Interviewer: A helix carrying lysines and a glutamate sits beside a strand that shows both greasy and acidic side chains. How does one binder surface suit both? The target is the YCII-related domain-containing protein from Deinococcus, and the binder is a nanobody. Structures and binding effects here are all computed, not measured; they are plausible, but they remain predictions.
Target sequence: MSENLFVLIVKYIRPSAEVEARRVEHREWLDVYYRQGRFLVSGPQVPRDGGIILAKGGTKADWEKIAQEDPFVTSGVAVYEVIEFEPVKRHGSLNLPDVPAVQ
Starting binder sequence: QVQLVESGGGLVQAGDSLTLSCAASGRSISDLSMGWFRQHPGKEREFVASISSTGYLTYYADSVKGRFTISRDDVKNMVYLQMNSLKPEDTAVYYCAASRYAIPGGDEEIIDYWGQGTQVTVSS

Predicted complex (target, then binder):
Amino acid sequence: MSENLFVLIVKYIRPSAEVEARRVEHREWLDVYYRQGRFLVSGPQVPRDGGIILAKGGTKADWEKIAQEDPFVTSGVAVYEVIEFEPVKRHGSLNLPDVPAVQ
Amino acid sequence: QVQLVESGGGLVQAGDSLTLSCAASGRSISDLSMGWFRQHPGKEREFVASISSTGYLTYYADSVKGRFTISRDDVKNMVYLQMNSLKPEDTAVYYCAASRYAIPGGDEEIIDYWGQGTQVTVSS
């Protein structure tokens, strides 16, 4: 019954200076999907070879299409891996009410 | 671990069509992007086409757009390249490739698995 979740993994494929040149646009793009409630949390990887976004709802194909809108992708500095998973358990502090919480 | 084996190459005449196949084994390709690269005699390998894990996104090199079509059959664990209106400049060894990432172009660094290649020769 709960919507599936998605891990969107960003891999940088250009030097860091080129990636940084697109970061403001990338953050603005992220904000669109955060405001829709579709992105839950995101950040750069450690070490900073890319980024990770946790997204909710839709289909895997939807997220492949949405990833193409990312200025990192349109500018050619990054590529995405999209991983879909079925959430079965959560901590109660996460606002995912359709996923069973551990008390 | 994925093994990729290409087939369907051969000698054809300009204007002919040919279908390449890539059989994958070791695991399902359903979560992988798949692609075709080619290597002309004496040159570096170049991107031909790719298809995302869902099949929704496809990419083509400009030199093959409108003539080549990539497809996948995840039940059979197969990837295909339909090559129409073949030209002598399409002569190359064709390689199947797989990646956890989308393959938008010729960046080979993101490729996780390569096939051994199949020769396509187009006579004038």
């Amino acid at each position: 019954m709960s919507e599936n979740l998605f891990v969107l993994i960003v891999k940088y494929i250009r030097p860091s200076a080129e990636v940084e040149a697109r970061r403001v646009e990338h953050r603005e793009w992220l904000d669109v999907y955060y405001r829709q409630g579709r992105f839950l949390v995101s950040g750069p990887q450690v070490p900073r070879d890319g980024g990770i976004i946790l997204a909710k709802g839709g289909t895997k194909a939807d997220w492949e299409k949405i990833a193409q809108e990312d200025p990192f992708v349109t500018s050619g500095v990054a590529v995405y891996e999209v991983i879909e998973f079925e959430p079965v358990k959560r901590h109660g502090s996460l606002n995912l009410p359709d996923v069973p919480a551990v008390q | 671990q994925v093994q990729l084996v290409e087939s369907g190459g051969g000698l054809v005449q300009a204007g002919d069509s040919l279908t390449l196949s890539c059989a994958a084994s070791g695991r399902s390709i359903s979560d992988l992007s798949m692609g075709w690269f080619r290597q002309h005699p004496g040159k570096e390998r170049e991107f031909v086409a790719s298809i995302s894990s869902t099949g929704y996104l496809t990419y083509y090199a400009d030199s093959v757009k409108g003539r080549f079509t990539i497809s996948r059959d995840d039940v059979k664990n197969m990837v295909y390249l339909q090559m129409n209106s073949l030209k002598p400049e399409d002569t190359a060894v064709y390689y199947c490739a797989a990646s956890r990432y989308a393959i938008p172009g010729g960046d080979e660094e993101i490729i996780d698995y390569w096939g051994q290649g199949t020769q396509v020769t187009v006579s004038s």

Designer: Buried charges need partners, and nonpolar patches need covering. In the starting model, CDR2 faces the target's helix: the binder's Ser52, Ser53 and Thr54 all hydrogen-bond to the target's Glu64, while Tyr56 and Leu57 pack nearby. CDR3 lies along the target's strand, where Tyr101 covers Lys11 and Val79 to Glu81, and Ala102 pairs backbone to backbone with Tyr80. Both chains are numbered sequentially, not by an antibody scheme.

Interviewer: Start with CDR3. How does A102M look for binding?

Designer: Promising: predicted binding improves, and Met102 joins the incumbent. Alanine offers the target only its backbone hydrogen bond to Tyr80. Methionine keeps that bond and also packs on the target's Glu64 and Tyr80, so it touches helix and strand together. The likely reason is its longer, flexible, nonpolar side chain. Nearby, the binder's Arg100 now forms a salt bridge with the target's Glu81.

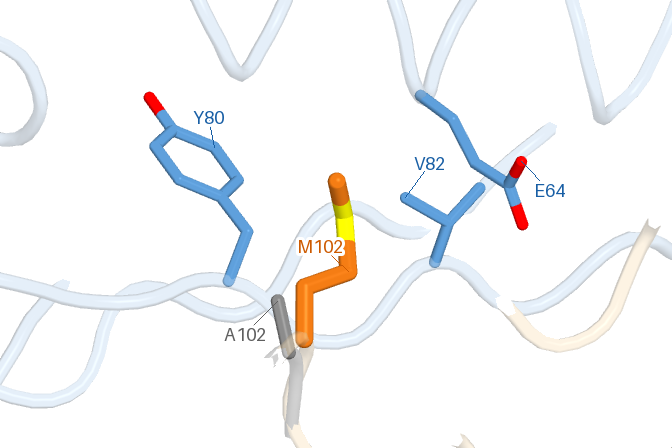
A102M, with the old side chain in gray, the new one in orange and the target's Glu64, Tyr80 and Val82 in blue. Dashes in these pictures mark polar contacts in a single prediction; some don't hold up in repeat predictions, and the text doesn't count them.

Interviewer: Same position, another side chain: M102H. Should this mutant be considered a downgrade from the incumbent?

Designer: Yes, a large downgrade by prediction, so Met102 stays. The model cannot settle on a reliable placement for His102, so there are no new contacts to read. What is at stake is methionine's packing on the target's Glu64 and Tyr80. Histidine is more polar and less flexible, which may suit that spot poorly.

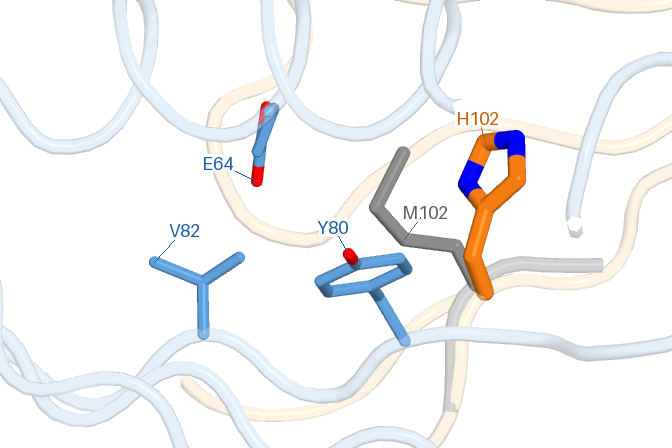
M102H laid onto the earlier design's pose, with the target's Glu64, Tyr80 and Val82.

Interviewer: Next, D31T in CDR1 together with M102A. Had the designers chosen this pair, would the binder have held on more firmly?

Designer: No, less firmly, according to the prediction, and the incumbent stands. Residue 31 makes only marginal contact with the target's Lys60, as aspartate or as threonine. Ala102 keeps the backbone bond to Tyr80 but gives up methionine's packing, and the binder's Tyr59 no longer packs on the target's Gln68. The lost nonpolar reach at 102 is the likelier cause, since A102M alone is predicted to help.

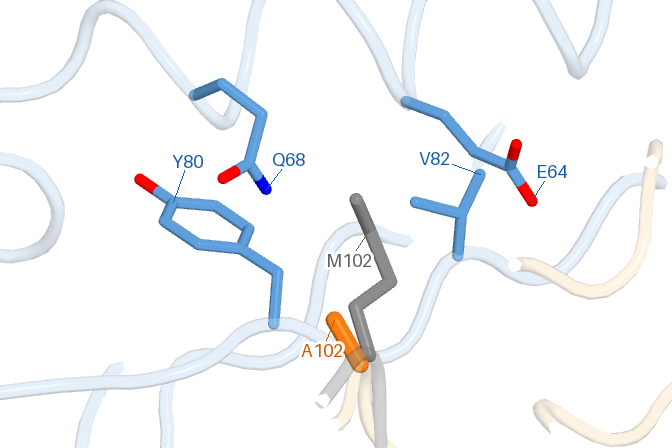
M102A, with the target's Glu64, Gln68, Tyr80 and Val82.

Interviewer: Now a wider mutant: S53E and Y56W in CDR2, with P104R and D107L in CDR3. How does it look for binding?

Designer: Poor; predicted binding deteriorates, and none of the four changes is kept. Glu53 gains a salt bridge with the target's Lys60 but also sits close to Glu64, a like charge that may offset the benefit. Trp56 still packs on Ala61 but loses Lys65. Arg104 swaps proline's packing on Val79 for Val73 and a hydrogen bond to Gln68, while residue 107 packs on Ile13 either way. Met102 loses its packing on Glu64. The four changes can't be separated.

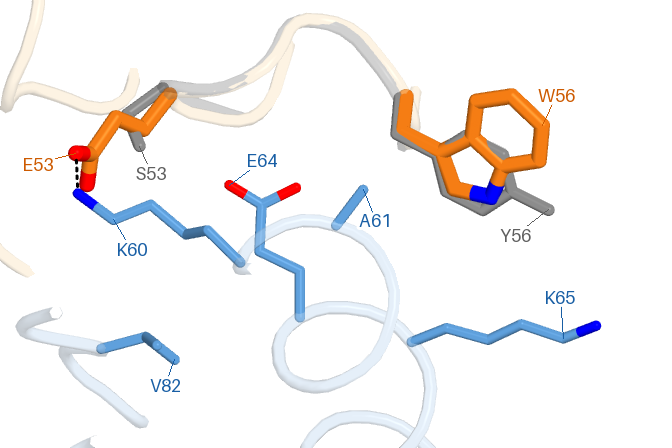
S53E and Y56W, with the target's Lys60, Ala61, Glu64, Lys65 and Val82.

Interviewer: A single change in CDR3: R100N. Is it a downgrade from the incumbent?

Designer: Yes, and the predicted drop is large, so Arg100 remains. In the incumbent, Arg100 packs on the target's Glu81 and forms a salt bridge with it. Asn100 makes only slight contact there. Asparagine is shorter and uncharged, so it probably leaves Glu81 without a partner.

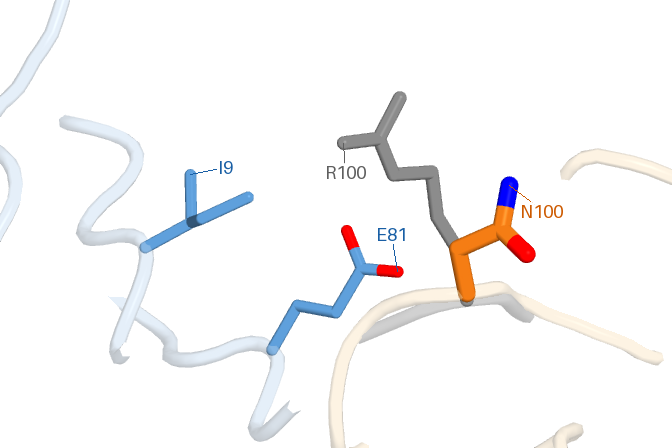
R100N, with the target's Ile9 and Glu81.

Interviewer: L57R in CDR2, paired with R100G in CDR3. Would that mutant hold the target more firmly?

Designer: No, far less firmly, as modelled; the incumbent is unchanged. Neither new residue gets a trustworthy placement. Leu57 had packed on the target's Glu64, and Arg100 had its salt bridge with Glu81. Glycine has no side chain with which to replace that charge, which may be cause enough. L57R therefore can't be judged from this mutant.

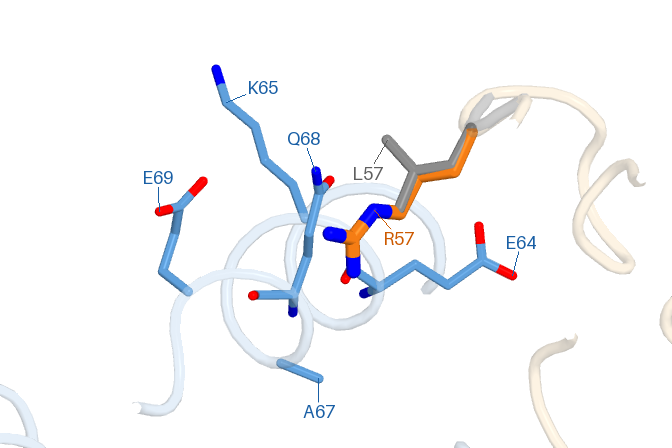
L57R laid onto the earlier design's pose, with the target's Glu64, Lys65, Ala67, Gln68 and Glu69.

Interviewer: S53W and M102V, one in each of the two main loops. How do they look for binding?

Designer: Poor; predicted binding falls sharply, and both changes are dropped. Ser53 had been hydrogen-bonding to the target's Lys60 and Glu64, and Met102 had been packing on Glu64 and Tyr80. Tryptophan is far bulkier than serine, and valine is shorter than methionine, but the model gives no dependable pose, so the contacts don't say which change hurts.

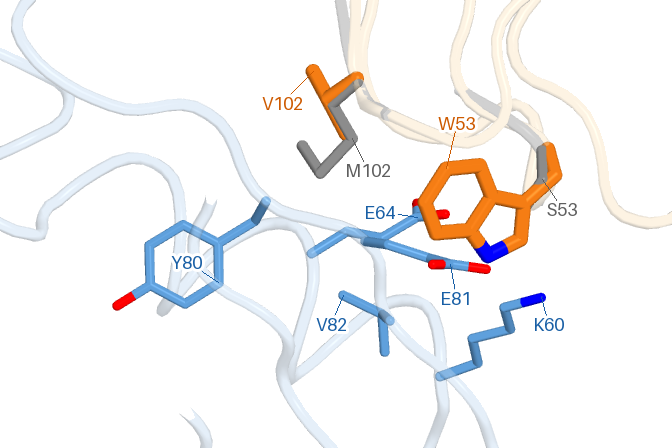
M102V and S53W laid onto the earlier design's pose, with the target's Lys60, Glu64, Tyr80, Glu81 and Val82.

Interviewer: Y56F and Y101T. Should this mutant be considered a downgrade?

Designer: Yes, a severe one by prediction, and both tyrosines stay. Tyr56 packs on the target's Ala61 and Lys65. Tyr101 does more, covering Lys11, Val79, Tyr80 and Glu81. The modelled position of the replacements is too uncertain to interpret. Threonine lacks an aromatic ring, so the loss of that broad cover is a plausible cause, though Y56F isn't cleared.

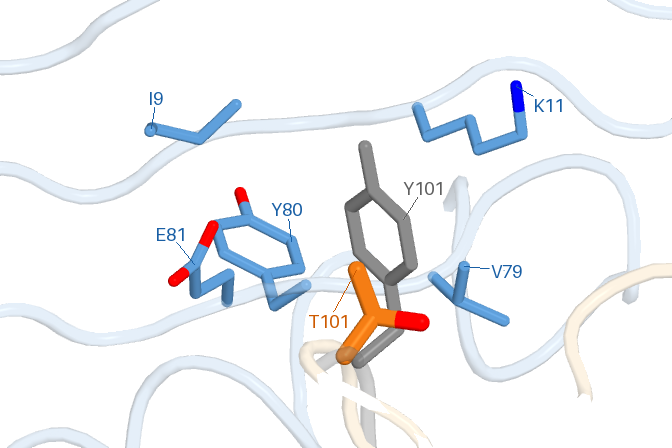
Y101T laid onto the earlier design's pose, with the target's Ile9, Lys11, Val79, Tyr80 and Glu81.

Interviewer: Take T54Y alone, in CDR2. Would the binder hold on more firmly with it?

Designer: No, less firmly, the prediction says, so Thr54 is kept. Thr54 packs on the target's Lys60, Ala61 and Glu64, and hydrogen-bonds to Glu64 through both backbone and side chain. Tyr54 keeps the backbone bond but trades the side-chain one for a bond to Lys60. Ser53 then loses its own bond to Lys60, and Arg100 its salt bridge with Glu81. Tyrosine's bulk may disturb its neighbors.

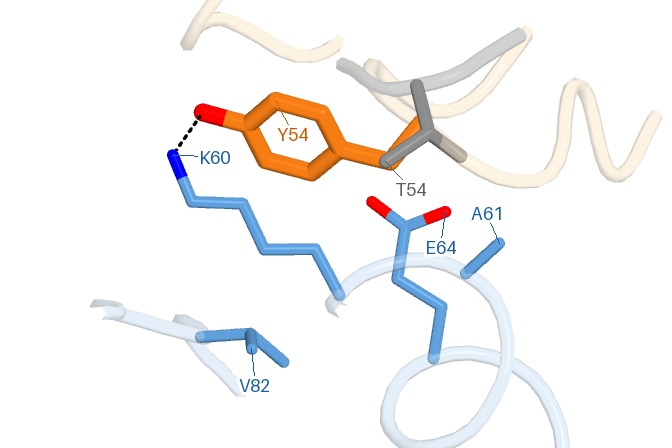
T54Y, with the target's Lys60, Ala61, Glu64 and Val82.

Interviewer: Four changes across all three loops: D31T, S53A, Y101K and I110V. How does this mutant look for binding?

Designer: Poor; the predicted loss is large, and the incumbent carries on. No new side chain is placed with any certainty. Before the changes, Ser53 bonds to the target's Lys60 and Glu64, Tyr101 covers the strand, and Ile110 packs on Lys11 and Val79. Lys101 would bring a positive charge near the target's Lys11 and remove the aromatic ring, which may matter most, but the group hides each change's share.

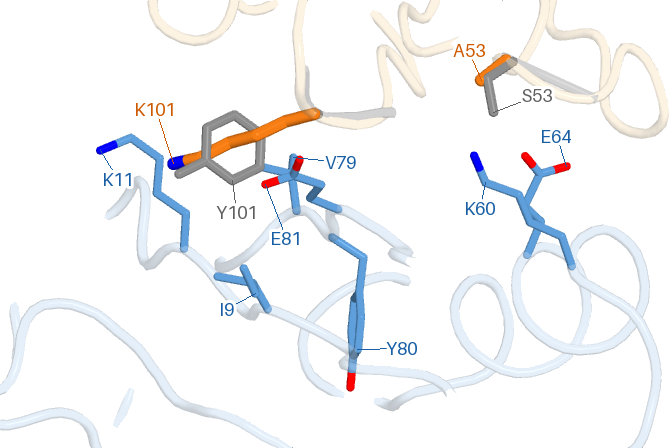
Y101K and S53A laid onto the earlier design's pose, with the target's Ile9, Lys11, Lys60, Glu64, Val79, Tyr80 and Glu81.

Interviewer: Two neighbors in CDR3: Y101S and M102L. Is this a downgrade from the incumbent?

Designer: Yes, a steep one in the predictions; Tyr101 and Met102 both remain. Together they cover the target's Lys11, Glu64 and Val79 to Glu81. Serine is small and polar, so it could not replace tyrosine's packing. Leucine is nonpolar like methionine, and with no reliable pose, its part in the result stays open.

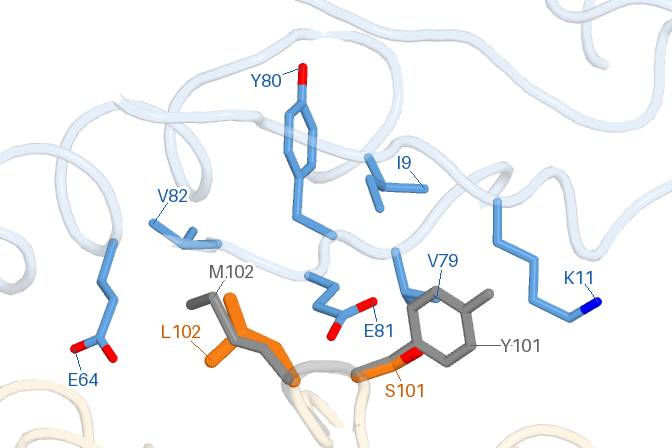
M102L and Y101S laid onto the earlier design's pose, with the target's Ile9, Lys11, Glu64, Val79, Tyr80, Glu81 and Val82.

Interviewer: Y101F with G105R, again in CDR3. Had the designers chosen this pair, would the binder have held on more firmly?

Designer: Yes, more firmly, as predicted, and both changes enter the incumbent. Phe101 keeps every packing contact of Tyr101, on the target's Lys11, Val79, Tyr80 and Glu81, so the hydroxyl seems dispensable. Gly105 had no steady contact; Arg105 hydrogen-bonds to the backbone of Thr74 and packs on Gly76. Those new contacts may explain the gain, but the pair was not split.

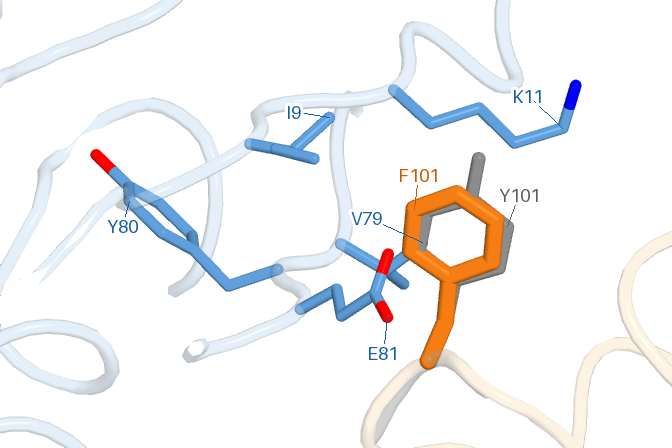
Y101F, with the target's Ile9, Lys11, Val79, Tyr80 and Glu81.

Interviewer: Back to CDR2 for T54S and Y56L. How does this mutant look for binding?

Designer: Unremarkable, with predicted binding about unchanged, so the incumbent keeps Thr54 and Tyr56. Ser54 retains both hydrogen bonds to the target's Glu64 and the packing on Lys60 and Ala61. Leu56 packs on Ala61, just as Tyr56 does in this incumbent. Arg105 loses its packing on Gly76. Serine keeps threonine's hydroxyl, which fits the small effect.

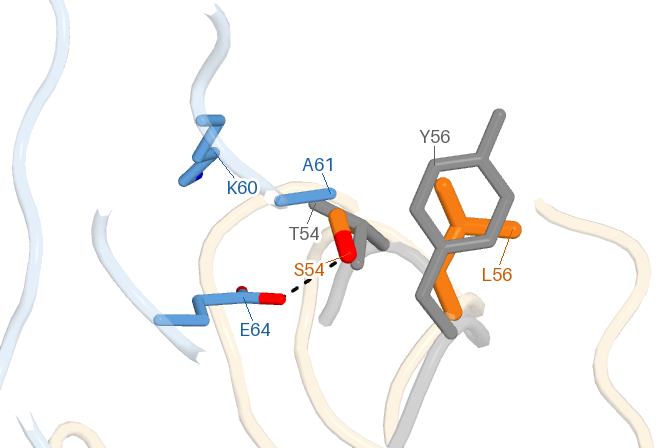
T54S and Y56L, with the target's Lys60, Ala61 and Glu64.

Interviewer: S53H, T54Y and L57I in CDR2, with R105N in CDR3. Should this mutant be considered a downgrade?

Designer: Yes, a large one by prediction, and nothing is carried over. His53 barely reaches the target's Glu64 and loses serine's hydrogen bonds. Tyr54 again gives up its side-chain bond to Glu64, and Asn105 loses arginine's bond to the backbone of Thr74. Ile57 actually gains packing on Lys65 and Gln68. The lost polar contacts probably outweigh that gain, though no single change can be blamed.

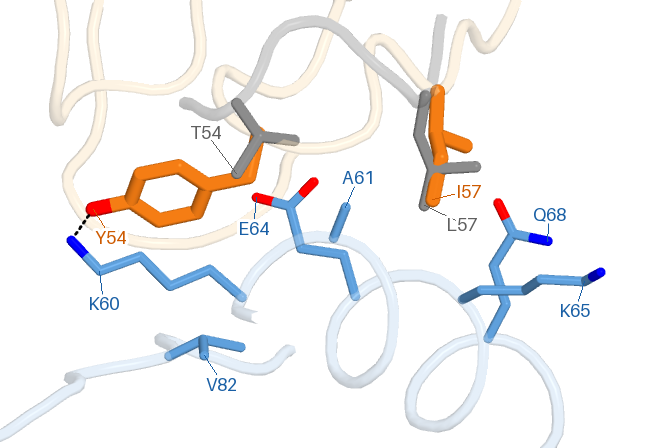
T54Y and L57I, with the target's Lys60, Ala61, Glu64, Lys65, Gln68 and Val82.

Interviewer: Y59M in CDR2, with R100L, F101V and M102G in CDR3. Would that hold the target more firmly?

Designer: No, far less firmly, on the model's account; the incumbent stands. The changes remove Tyr59's hydrogen bond to the target's Gln68, Arg100's salt bridge with Glu81, Phe101's aromatic cover and Met102's side chain. The new arrangement can't be modelled with confidence. Losing the charge of Arg100 is a likely contributor, since R100N alone is costly.

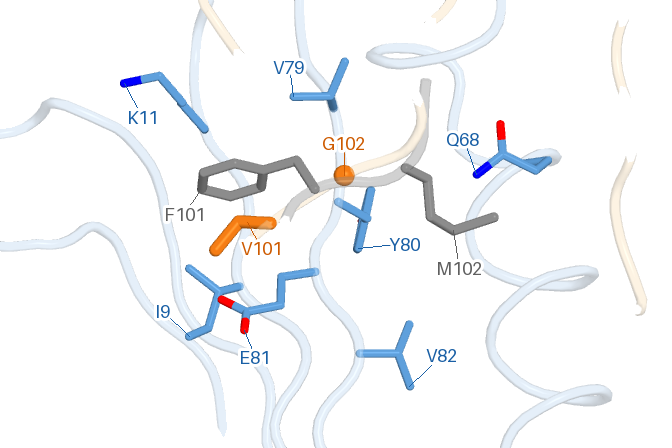
F101V and M102G laid onto the earlier design's pose, with the target's Ile9, Lys11, Gln68, Val79, Tyr80, Glu81 and Val82.

Interviewer: T54S and Y56L return, now with L57N and P104T. How does this mutant look for binding?

Designer: Promising: predicted binding improves, and all four changes join the incumbent. Ser54 and Leu56 behave as before. Asn57 hydrogen-bonds to the target's Glu64 and to the backbone of Ala61, and packs on Lys65, where Leu57 only packed on Glu64. Thr104 gives up proline's packing on Val79 for a bond to Gln68. Tyr59 loses its bond to Gln68, and Arg105 its contacts with Thr74 and Gly76. Because T54S and Y56L are neutral as a pair, the gain more likely comes from the polar side chains at 57, 104 or both.

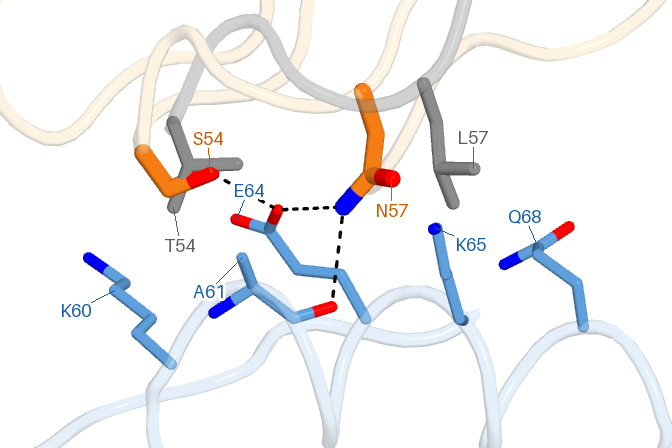
T54S and L57N, with the target's Lys60, Ala61, Glu64, Lys65 and Gln68.

Interviewer: R100H and I110L, both in CDR3. Is this mutant a downgrade from the incumbent?

Designer: Yes, a large one in the predictions, so Arg100 and Ile110 stay. Leu110 keeps its packing on the target's Val79 and adds Lys11 and Ile13, yet His100 hardly contacts Glu81, and the salt bridge is gone. The binder's Asp107 and Glu109 also lose Ile13. Histidine carries positive charge less dependably than arginine, which probably matters here, as it does for R100N.

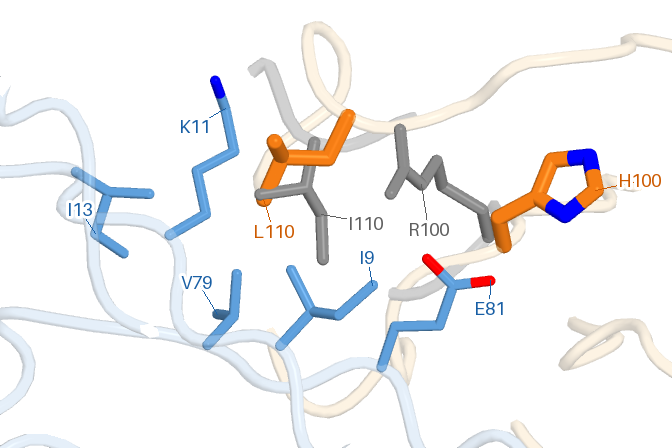
I110L and R100H, with the target's Ile9, Lys11, Ile13, Val79 and Glu81.

Interviewer: Which design stands as the overall best?

Designer: The one carrying T54S, Y56L, L57N, Y101F, A102M, P104T and G105R. It is predicted to bind far better than the start, though whether it really binds is unknown.
Final binder sequence: QVQLVESGGGLVQAGDSLTLSCAASGRSISDLSMGWFRQHPGKEREFVASISSSGLNTYYADSVKGRFTISRDDVKNMVYLQMNSLKPEDTAVYYCAASRFMITRGDEEIIDYWGQGTQVTVSS

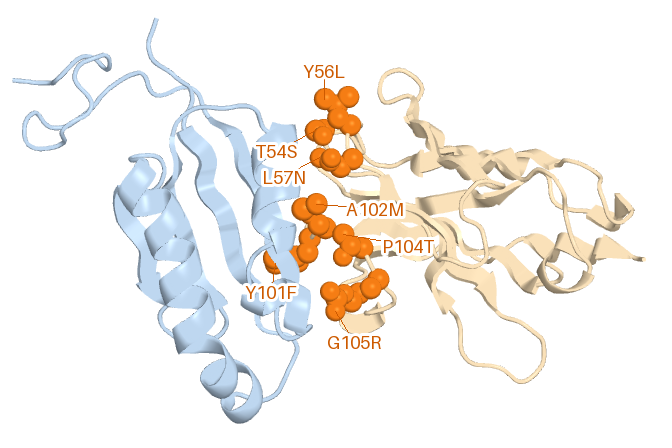
The whole final complex, with the target in pale blue, the binder in pale orange and the side chains that differ from the start as orange spheres.

Interviewer: So what does this target want from a binder?

Designer: On the strand side, the predictions favor arginine at 100, opposite the target's Glu81. Asparagine alone costs a great deal, and mutants with glycine, leucine or histidine there also fall far. Position 101 favors a flat aromatic ring over Lys11 and Val79 to Glu81: phenylalanine serves, while threonine, serine, lysine and valine appear only in mutants that fare much worse. Position 102 favors methionine, long and nonpolar, between Glu64 and Tyr80. Alanine is weaker and histidine much worse; valine, leucine and glycine fail only in company, so their own cost is uncertain.

On the helix side, the predictions favor small hydroxyl side chains near Lys60 and Glu64. Serine or threonine suits 54, while tyrosine is worse even alone. Ser53 is best left in place: glutamate, tryptophan, alanine and histidine all sit in weaker mutants, though never alone. Position 56 seems to accept leucine for tyrosine. Asn57, Thr104 and Arg105 add polar contacts and belong to improved designs, but none is tested alone. Ile110 is a sensible keep, with its alternatives tried only in groups.

What to avoid, then, is giving up the charge facing Glu81, the aromatic cover on the strand, or the compact hydroxyls facing Glu64. Extra packing elsewhere doesn't appear to make up for the lost salt bridge.